Biochemist: The target is Glr2124, a protein from Gloeobacter, and the site spans helices, strands and loops.

The target sequence: MGKHADGGAMSELREQLQQMVDEAQWPDLTIHALNGRVIMVSRALKLVEVGEALVGDDTARFTVWLERGMLYKPTEAEIHERNRTAHRYEALIVRPFVLVHDHGLESAVL

The starting nanobody: DVQLQASGGGSVQAGGSLRLSCVASQNILGFFSMGWYRQVPGSQRERVALIKVGGIEYAGSVEGRFTISRDNAKNSIYLQMNNLKPEDSAVYYCRALGRRLYWGQGTQVTVSS

A model of the two together, with the target as the first chain:
């Protein structure tokens, strides 16, 4: 029976990061975005995966994601426009950055 | 595009000190990481000191002897190297992760016994 190379430290970090993913309101993100600390993340990536790459300084994956436009910092114009649109966001704080998923327009009230 | 210029290398006797500087051609506040790497001929570059998410990391072999610092107004980082040892001899490179991975030119550090 072979041993699995279970990334125990990576599993713990991933679990910690996953527990920190939370809903966010754009007004709470605005000051961070204006300071260049908000990173918009493609829905094709998990926030925790990007968070792990930042913590580990995984430059190979990070540069590929940037080249493909899967990560980006919103422009000032986009920051202001997002204040006018009621989208649902999830965020993961990985200091000093905030990783953000845009889930689109808010669903109907439940 | 970002350019990184490293300087401050030289020759010192064991126990001496050197300070390396790396100046970026643009604002460094937005970099995801920035730091120092070194390379001995025949080996891969290795991390020496890095400012990244979560704080500052040092290689174990330099911790307590080297200090990385940042001056945002001058778009610069520094590496203060104290109590230098012959095994610290290498070409030192500045690296930054921004829109892509940027490397500076190397600066030679030579520590004699």
């Amino acid at each position: 029976m072979g041993k699995h190379a279970d990334g125990g430290a990576m599993s713990e970090l991933r679990e910690q990061l996953q527990q920190m993913v939370d809903e966010a309101q754009w007004p709470d993100l605005t000051i961070h975005a204006l300071n260049g600390r908000v990173i918009m993340v493609s829905r094709a990536l998990k926030l925790v995966e990007v968070g792990e790459a930042l913590v580990g300084d995984d430059t190979a994956r990070f540069t590929v994601w940037l080249e493909r436009g899967m990560l980006y910092k919103p422009t000032e114009a986009e920051i202001h426009e997002r204040n006018r649109t009621a989208h649902r966001y999830e965020a993961l704080i990985v200091r000093p950055f905030v990783l953000v998923h845009d889930h689109g327009l808010e669903s109907a009230v439940l | 595009d970002v350019q990184l210029q490293a300087s401050g290398g030289g020759s010192v006797q064991a126990g001496g000190s050197l300070r390396l500087s790396c100046v970026a051609s643009q604002n460094i506040l937005g970099f995801f990481s920035m730091g120092w790497y070194r390379q001995v001929p025949g080996s891969q570059r290795e991390r020496v000191a890095l400012i990244k998410v979560g704080g500052i990391e040092y290689a174990g072999s330099v911790e307590g002897r080297f200090t990385i610092s940042r001056d945002n107004a001058k778009n610069s980082i520094y590496l203060q190297m104290n109590n230098l040892k012959p095994e610290d001899s290498a070409v030192y490179y500045c690296r930054a992760l921004g829109r892509r991975l940027y490397w500076g030119q190397g600066t030679q550090v030579t520590v004699s016994s």

How do they meet?

Structural biologist: The site combines hydrophobic I39, L54, V55, F62 and F97 with charged R37, D57 and K73, and all three binder CDR loops make contact. Every structure and effect on binding here is computed, not measured. Each step makes swaps in the parent sequence, the best binder so far.

Biochemist: Binder F32 in CDR1 rests against target I39, L54, F62, K73 and F97. Binder G54 has no steady contact, and R99 grazes target L66. What happens with F32Y+G54Q+R99Y?

Structural biologist: Predicted binding gets much weaker. No reliable pose emerges, so contacts cannot explain why.

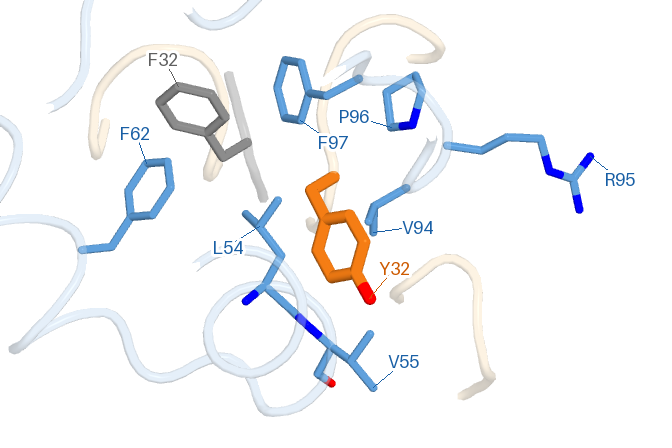
F32Y near target L54, F62 and F97, with the old side chain gray, the new orange and target residues blue. Only one of the repeated predictions is pictured each time, with dashes for its possible hydrogen bonds; only those that persist from model to model count as bonds in the text.

Biochemist: In CDR2, K52 hydrogen-bonds to target V55's backbone, and V53 meets target L54, V55, V94 and F97. Is F32Y+K52Y+V53I stronger than the parent sequence?

Structural biologist: No, it is predicted to be far weaker, with no dependable placement. Bulkier side chains may crowd the site, but no swap is isolated.

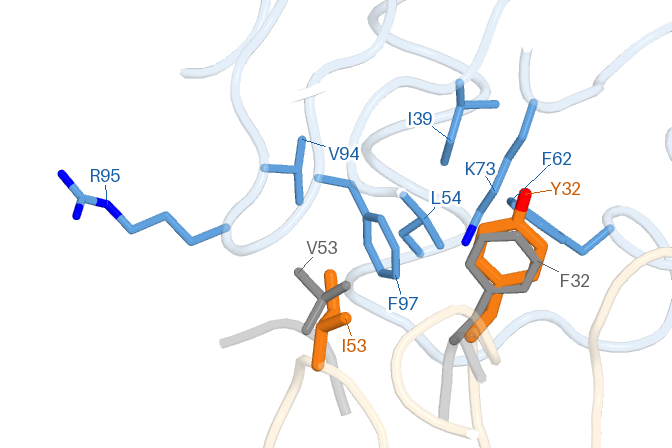
F32Y+V53I near target I39, L54 and F97.

Biochemist: Binder L29 has no steady partner, while G30's backbone hydrogen-bonds to target K73. What happens to binding in L29E+G30L?

Structural biologist: It is expected to rise, and this becomes the parent sequence. E29 forms a salt bridge with target R37, and L30 lies against target G36. Charge pairing and added packing may both help.

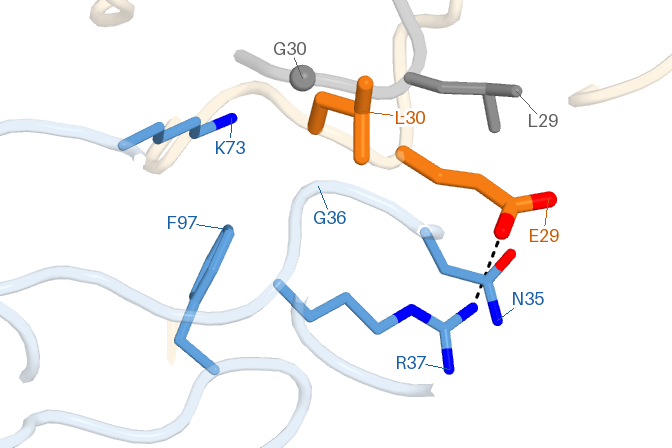
L29E+G30L near target G36, R37 and K73.

Biochemist: Binder G98 only brushes target L66. Does L30S+G98R undermine the new parent?

Structural biologist: Yes, severely, in the prediction. S30 hydrogen-bonds to target K73, but E29 loses its salt bridge, and R98 gains no real contact. The new bonds apparently cannot offset the losses.

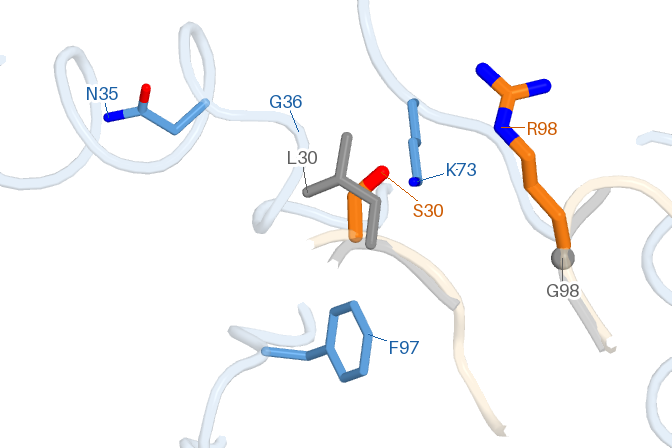
L30S+G98R, with target G36 and K73.

Biochemist: Binder L30 touches target G36, K52 meets target V55 and D57, and R95 in CDR3 salt-bridges that aspartate. What if we choose L30D+K52R+R95K?

Structural biologist: Computed binding weakens greatly. Yet R52 and K95 keep those contacts, and D30 pairs with target R37, so the contacts leave the drop unexplained.

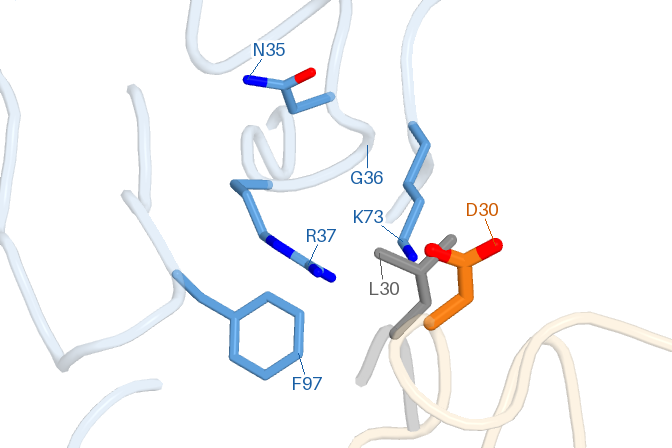
L30D near target R37 and K73.

Biochemist: Binder R99 skims target L66, and L101 leans on target T59. Is R99K+L101I stronger?

Structural biologist: No, it is modelled as weaker. Both contacts persist, offering no clear cause.

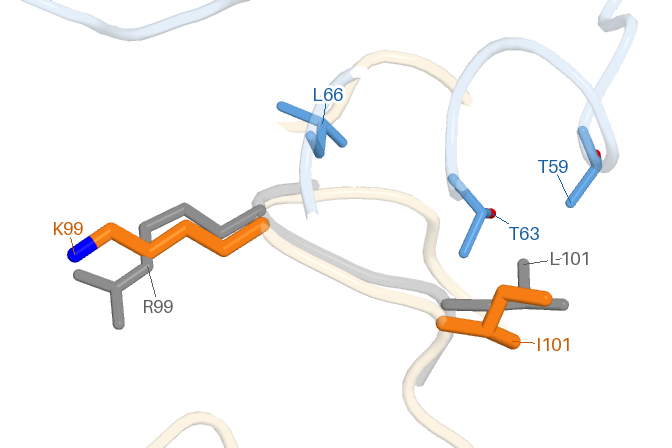
R99K+L101I near target T59, T63 and L66.

Biochemist: Binder E29 and L30 engage target R37 and G36. How does E29R+L30F fare?

Structural biologist: Predicted binding falls sharply. F30 reaches target N35 as well as G36, but R29 merely brushes that asparagine. Replacing the acid opposite target R37 with a like charge is a plausible cause.

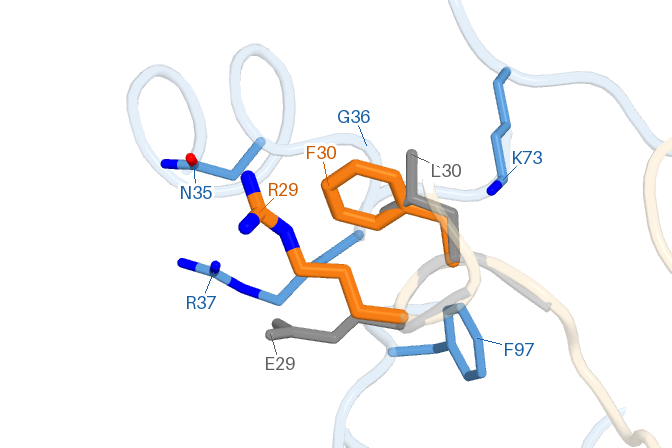
E29R+L30F near target N35, G36 and R37.

Biochemist: Binder F32 occupies the hydrophobic patch, R95 pairs with target D57, and L101 touches target T59. Does F32R+R95L+L101V undermine that?

Structural biologist: Yes, the computed loss is large, and the pose is uncertain. Putting charge among nonpolar residues while removing a salt bridge is probably costly.

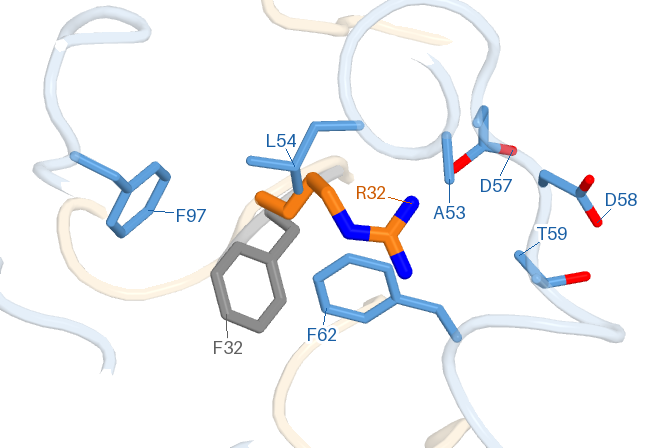
F32R laid onto the parent's pose, near target L54, D57 and F62.

Biochemist: Binder E29 pairs with target R37, L50 touches target D57, and V53 sits against target L54, V55 and F97. What happens with E29M+L50N+V53L?

Structural biologist: Binding is predicted to weaken greatly, without a settled pose. Methionine cannot keep the salt bridge, and leucine may fit valine's space poorly.

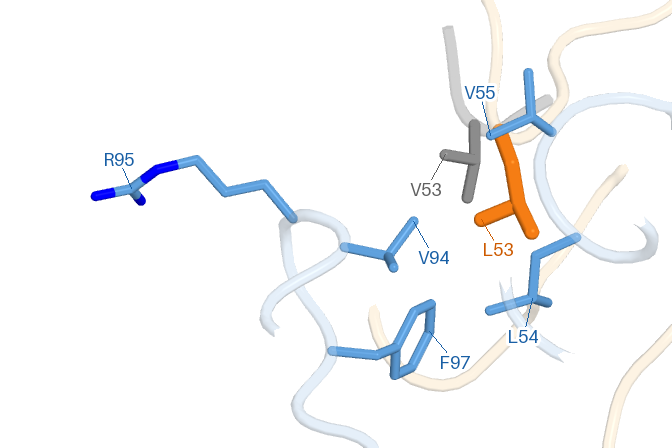
V53L laid onto the parent's pose, near target L54, V55 and F97.

Biochemist: Binder L30, F32 and L101 cover target G36, the hydrophobic patch and T59, respectively. Is L30S+F32Y+L101S stronger?

Structural biologist: No, far weaker by prediction, with no trustworthy placement. Trading two leucines for serines may remove too much packing.

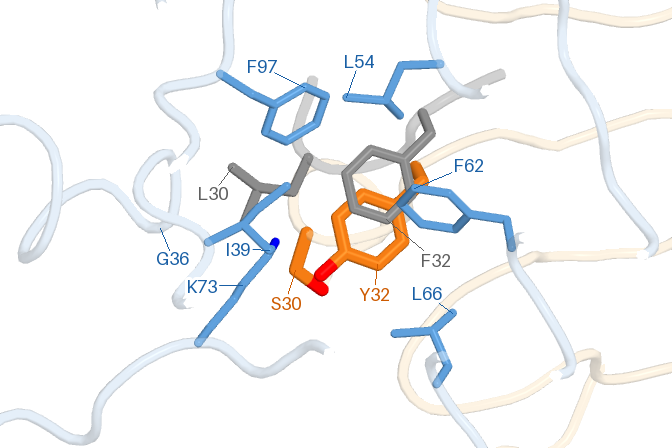
L30S+F32Y near target G36, F62 and K73.

Biochemist: Binder S33 hydrogen-bonds to target D57, and V53 adjoins target V55. What happens in S33K+V53W?

Structural biologist: Expected binding drops steeply, and the pose is unresolved. Lysine could pair with aspartate, but both replacements may be too large here.

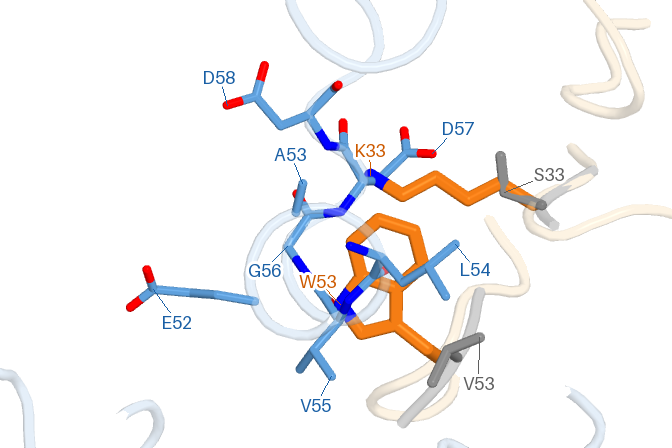
S33K+V53W laid onto the parent's pose, near target L54, V55 and D57.

Biochemist: Binder E57 lacks a steady contact, and R99 hardly reaches target L66. Does E57D+R99S undermine the parent sequence?

Structural biologist: No, it is predicted to build on it, and both swaps carry forward. Neither residue gains contacts. Elsewhere, binder G54 gains a backbone hydrogen bond with target V55 as K52 loses its own, and binder R95 adds one to target T59. The benefit may come indirectly, through altered seating.

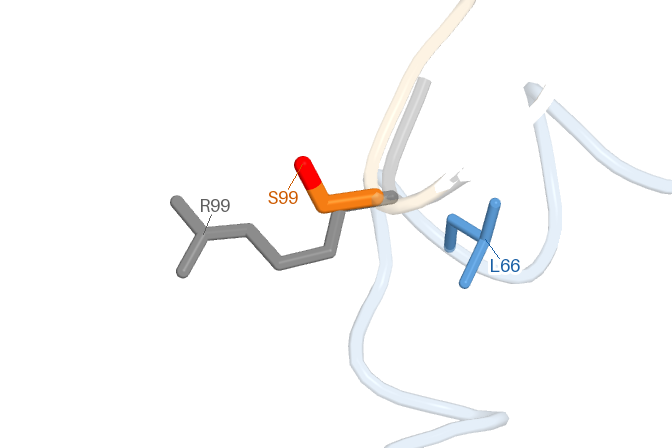
R99S near target L66.

Biochemist: With binder G54 making that bond and F32 in the hydrophobic patch, what does F32K+G54W do?

Structural biologist: Modelled binding gets much weaker, with no convincing pose. Burying lysine may be costly, and tryptophan may disturb a backbone shape that glycine allows.

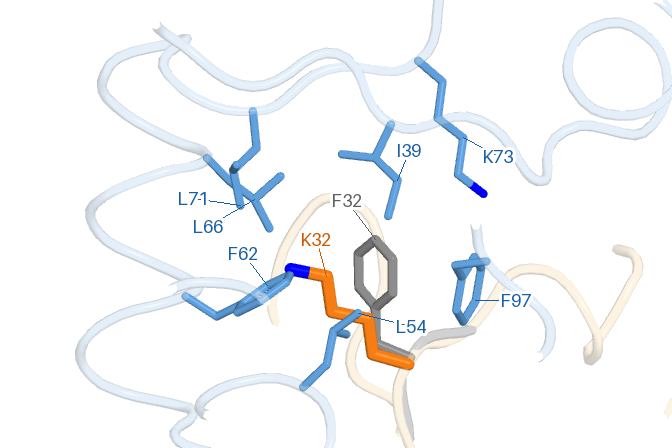
F32K laid onto the parent's pose, near target I39, F62 and F97.

Biochemist: Binder F32 and L97 both press against target F62. Is F32L+L97R stronger?

Structural biologist: No, it is computed to be far weaker, and its placement is unclear. Losing a ring and adding charge probably suit this nonpolar surface poorly.

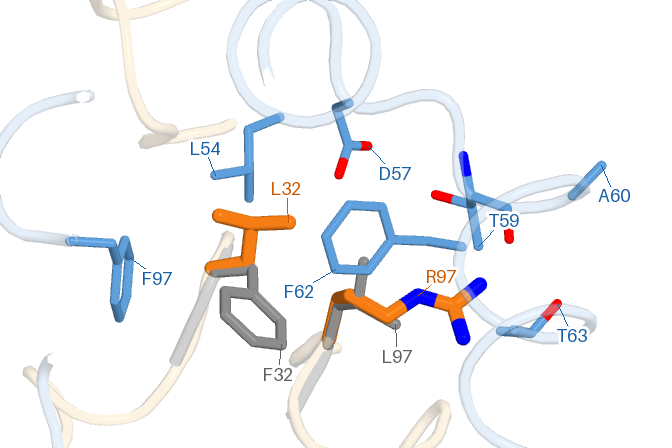
F32L+L97R laid onto the parent's pose, near target L54, T59 and F62.

Biochemist: Binder L30 touches target G36 and K73, while F32 meets target I39, L54, F62 and F97. What happens in L30F+F32L?

Structural biologist: Predicted binding goes far down. F30 adds target N35, but L32 misses target I39, and the binder loses E29's salt bridge and G54's hydrogen bond. Leucine may underfill the patch, or F30 may displace the loop.

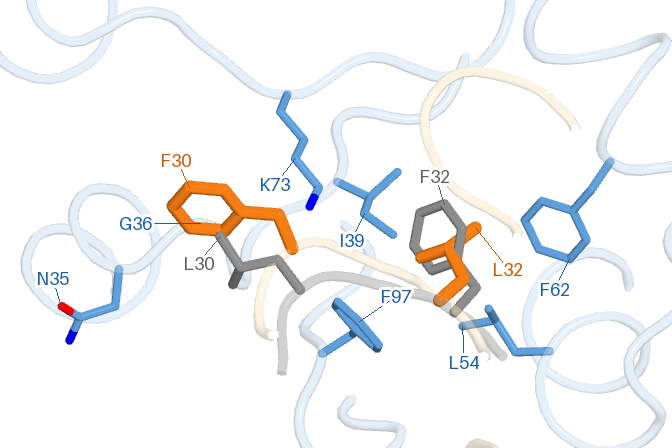
L30F+F32L near target N35, I39 and F62.

Biochemist: Binder L97 rests on target F62, and G98 grazes target L66. Does L97E+G98S undermine the parent?

Structural biologist: Yes, heavily, in the model. The binder adopts a different pose, with E97 salt-bridging target K73. That bridge seems a poor substitute for hydrophobic contact.

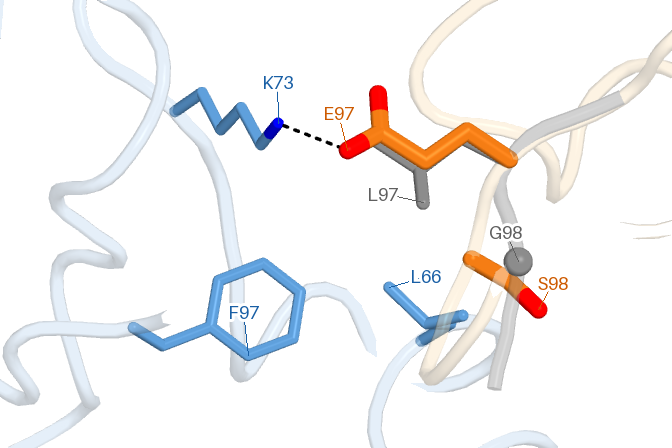
L97E+G98S near target L66, K73 and F97, with the old binder laid onto the new pose.

Biochemist: Binder L30 lies on target G36, F32 fills the patch, and G98 skims target L66. What happens with L30V+F32Y+G98A?

Structural biologist: Predicted binding improves, and the swaps are kept. V30 and A98 preserve the earlier contacts, while Y32 adds target L66 and K73. Tyrosine may help by extending the aromatic side chain toward the patch's edge, but it also appears in three much weaker variants, so the accompanying residues seem to matter.

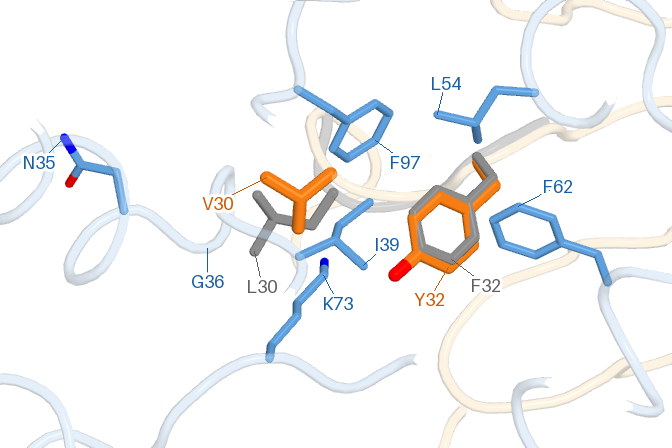
L30V+F32Y near target G36, I39, F62 and K73.

Biochemist: Which design is best overall?

Structural biologist: That one, carrying L29E+G30V+F32Y+E57D+G98A+R99S, is predicted to bind far better than the start.

Its sequence: DVQLQASGGGSVQAGGSLRLSCVASQNIEVFYSMGWYRQVPGSQRERVALIKVGGIDYAGSVEGRFTISRDNAKNSIYLQMNNLKPEDSAVYYCRALASRLYWGQGTQVTVSS

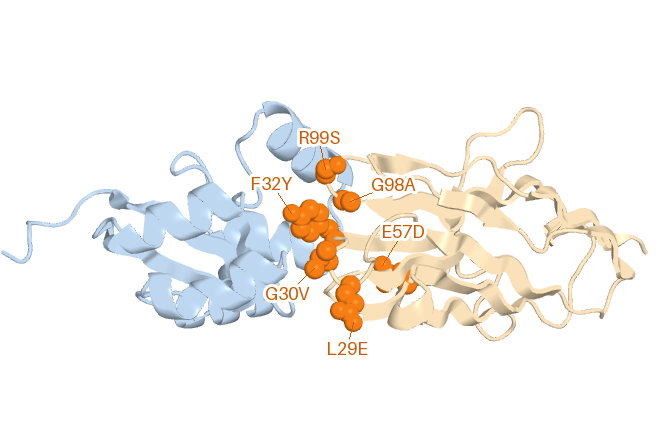
The final complex, with the target pale blue, the binder pale orange and side chains changed from the start as orange spheres.

Biochemist: What does this target want from a binder?

Structural biologist: The predictions favor an aromatic residue at binder position 32, with V53 and L97, covering the hydrophobic patch. Around it, they favor E29 opposite target R37, valine or leucine at 30 against target G36, S33 and R95 engaging target D57, and G54 bonding to target V55's backbone. Binder L50, K52 and L101 add packing.

Because the swaps come in groups, each preference is an inference. Still, the predictions argue against charge at binder positions 32 and 97, extra bulk at 33, 53 and 54, serine, aspartate or phenylalanine at 30, and losing the acid at 29.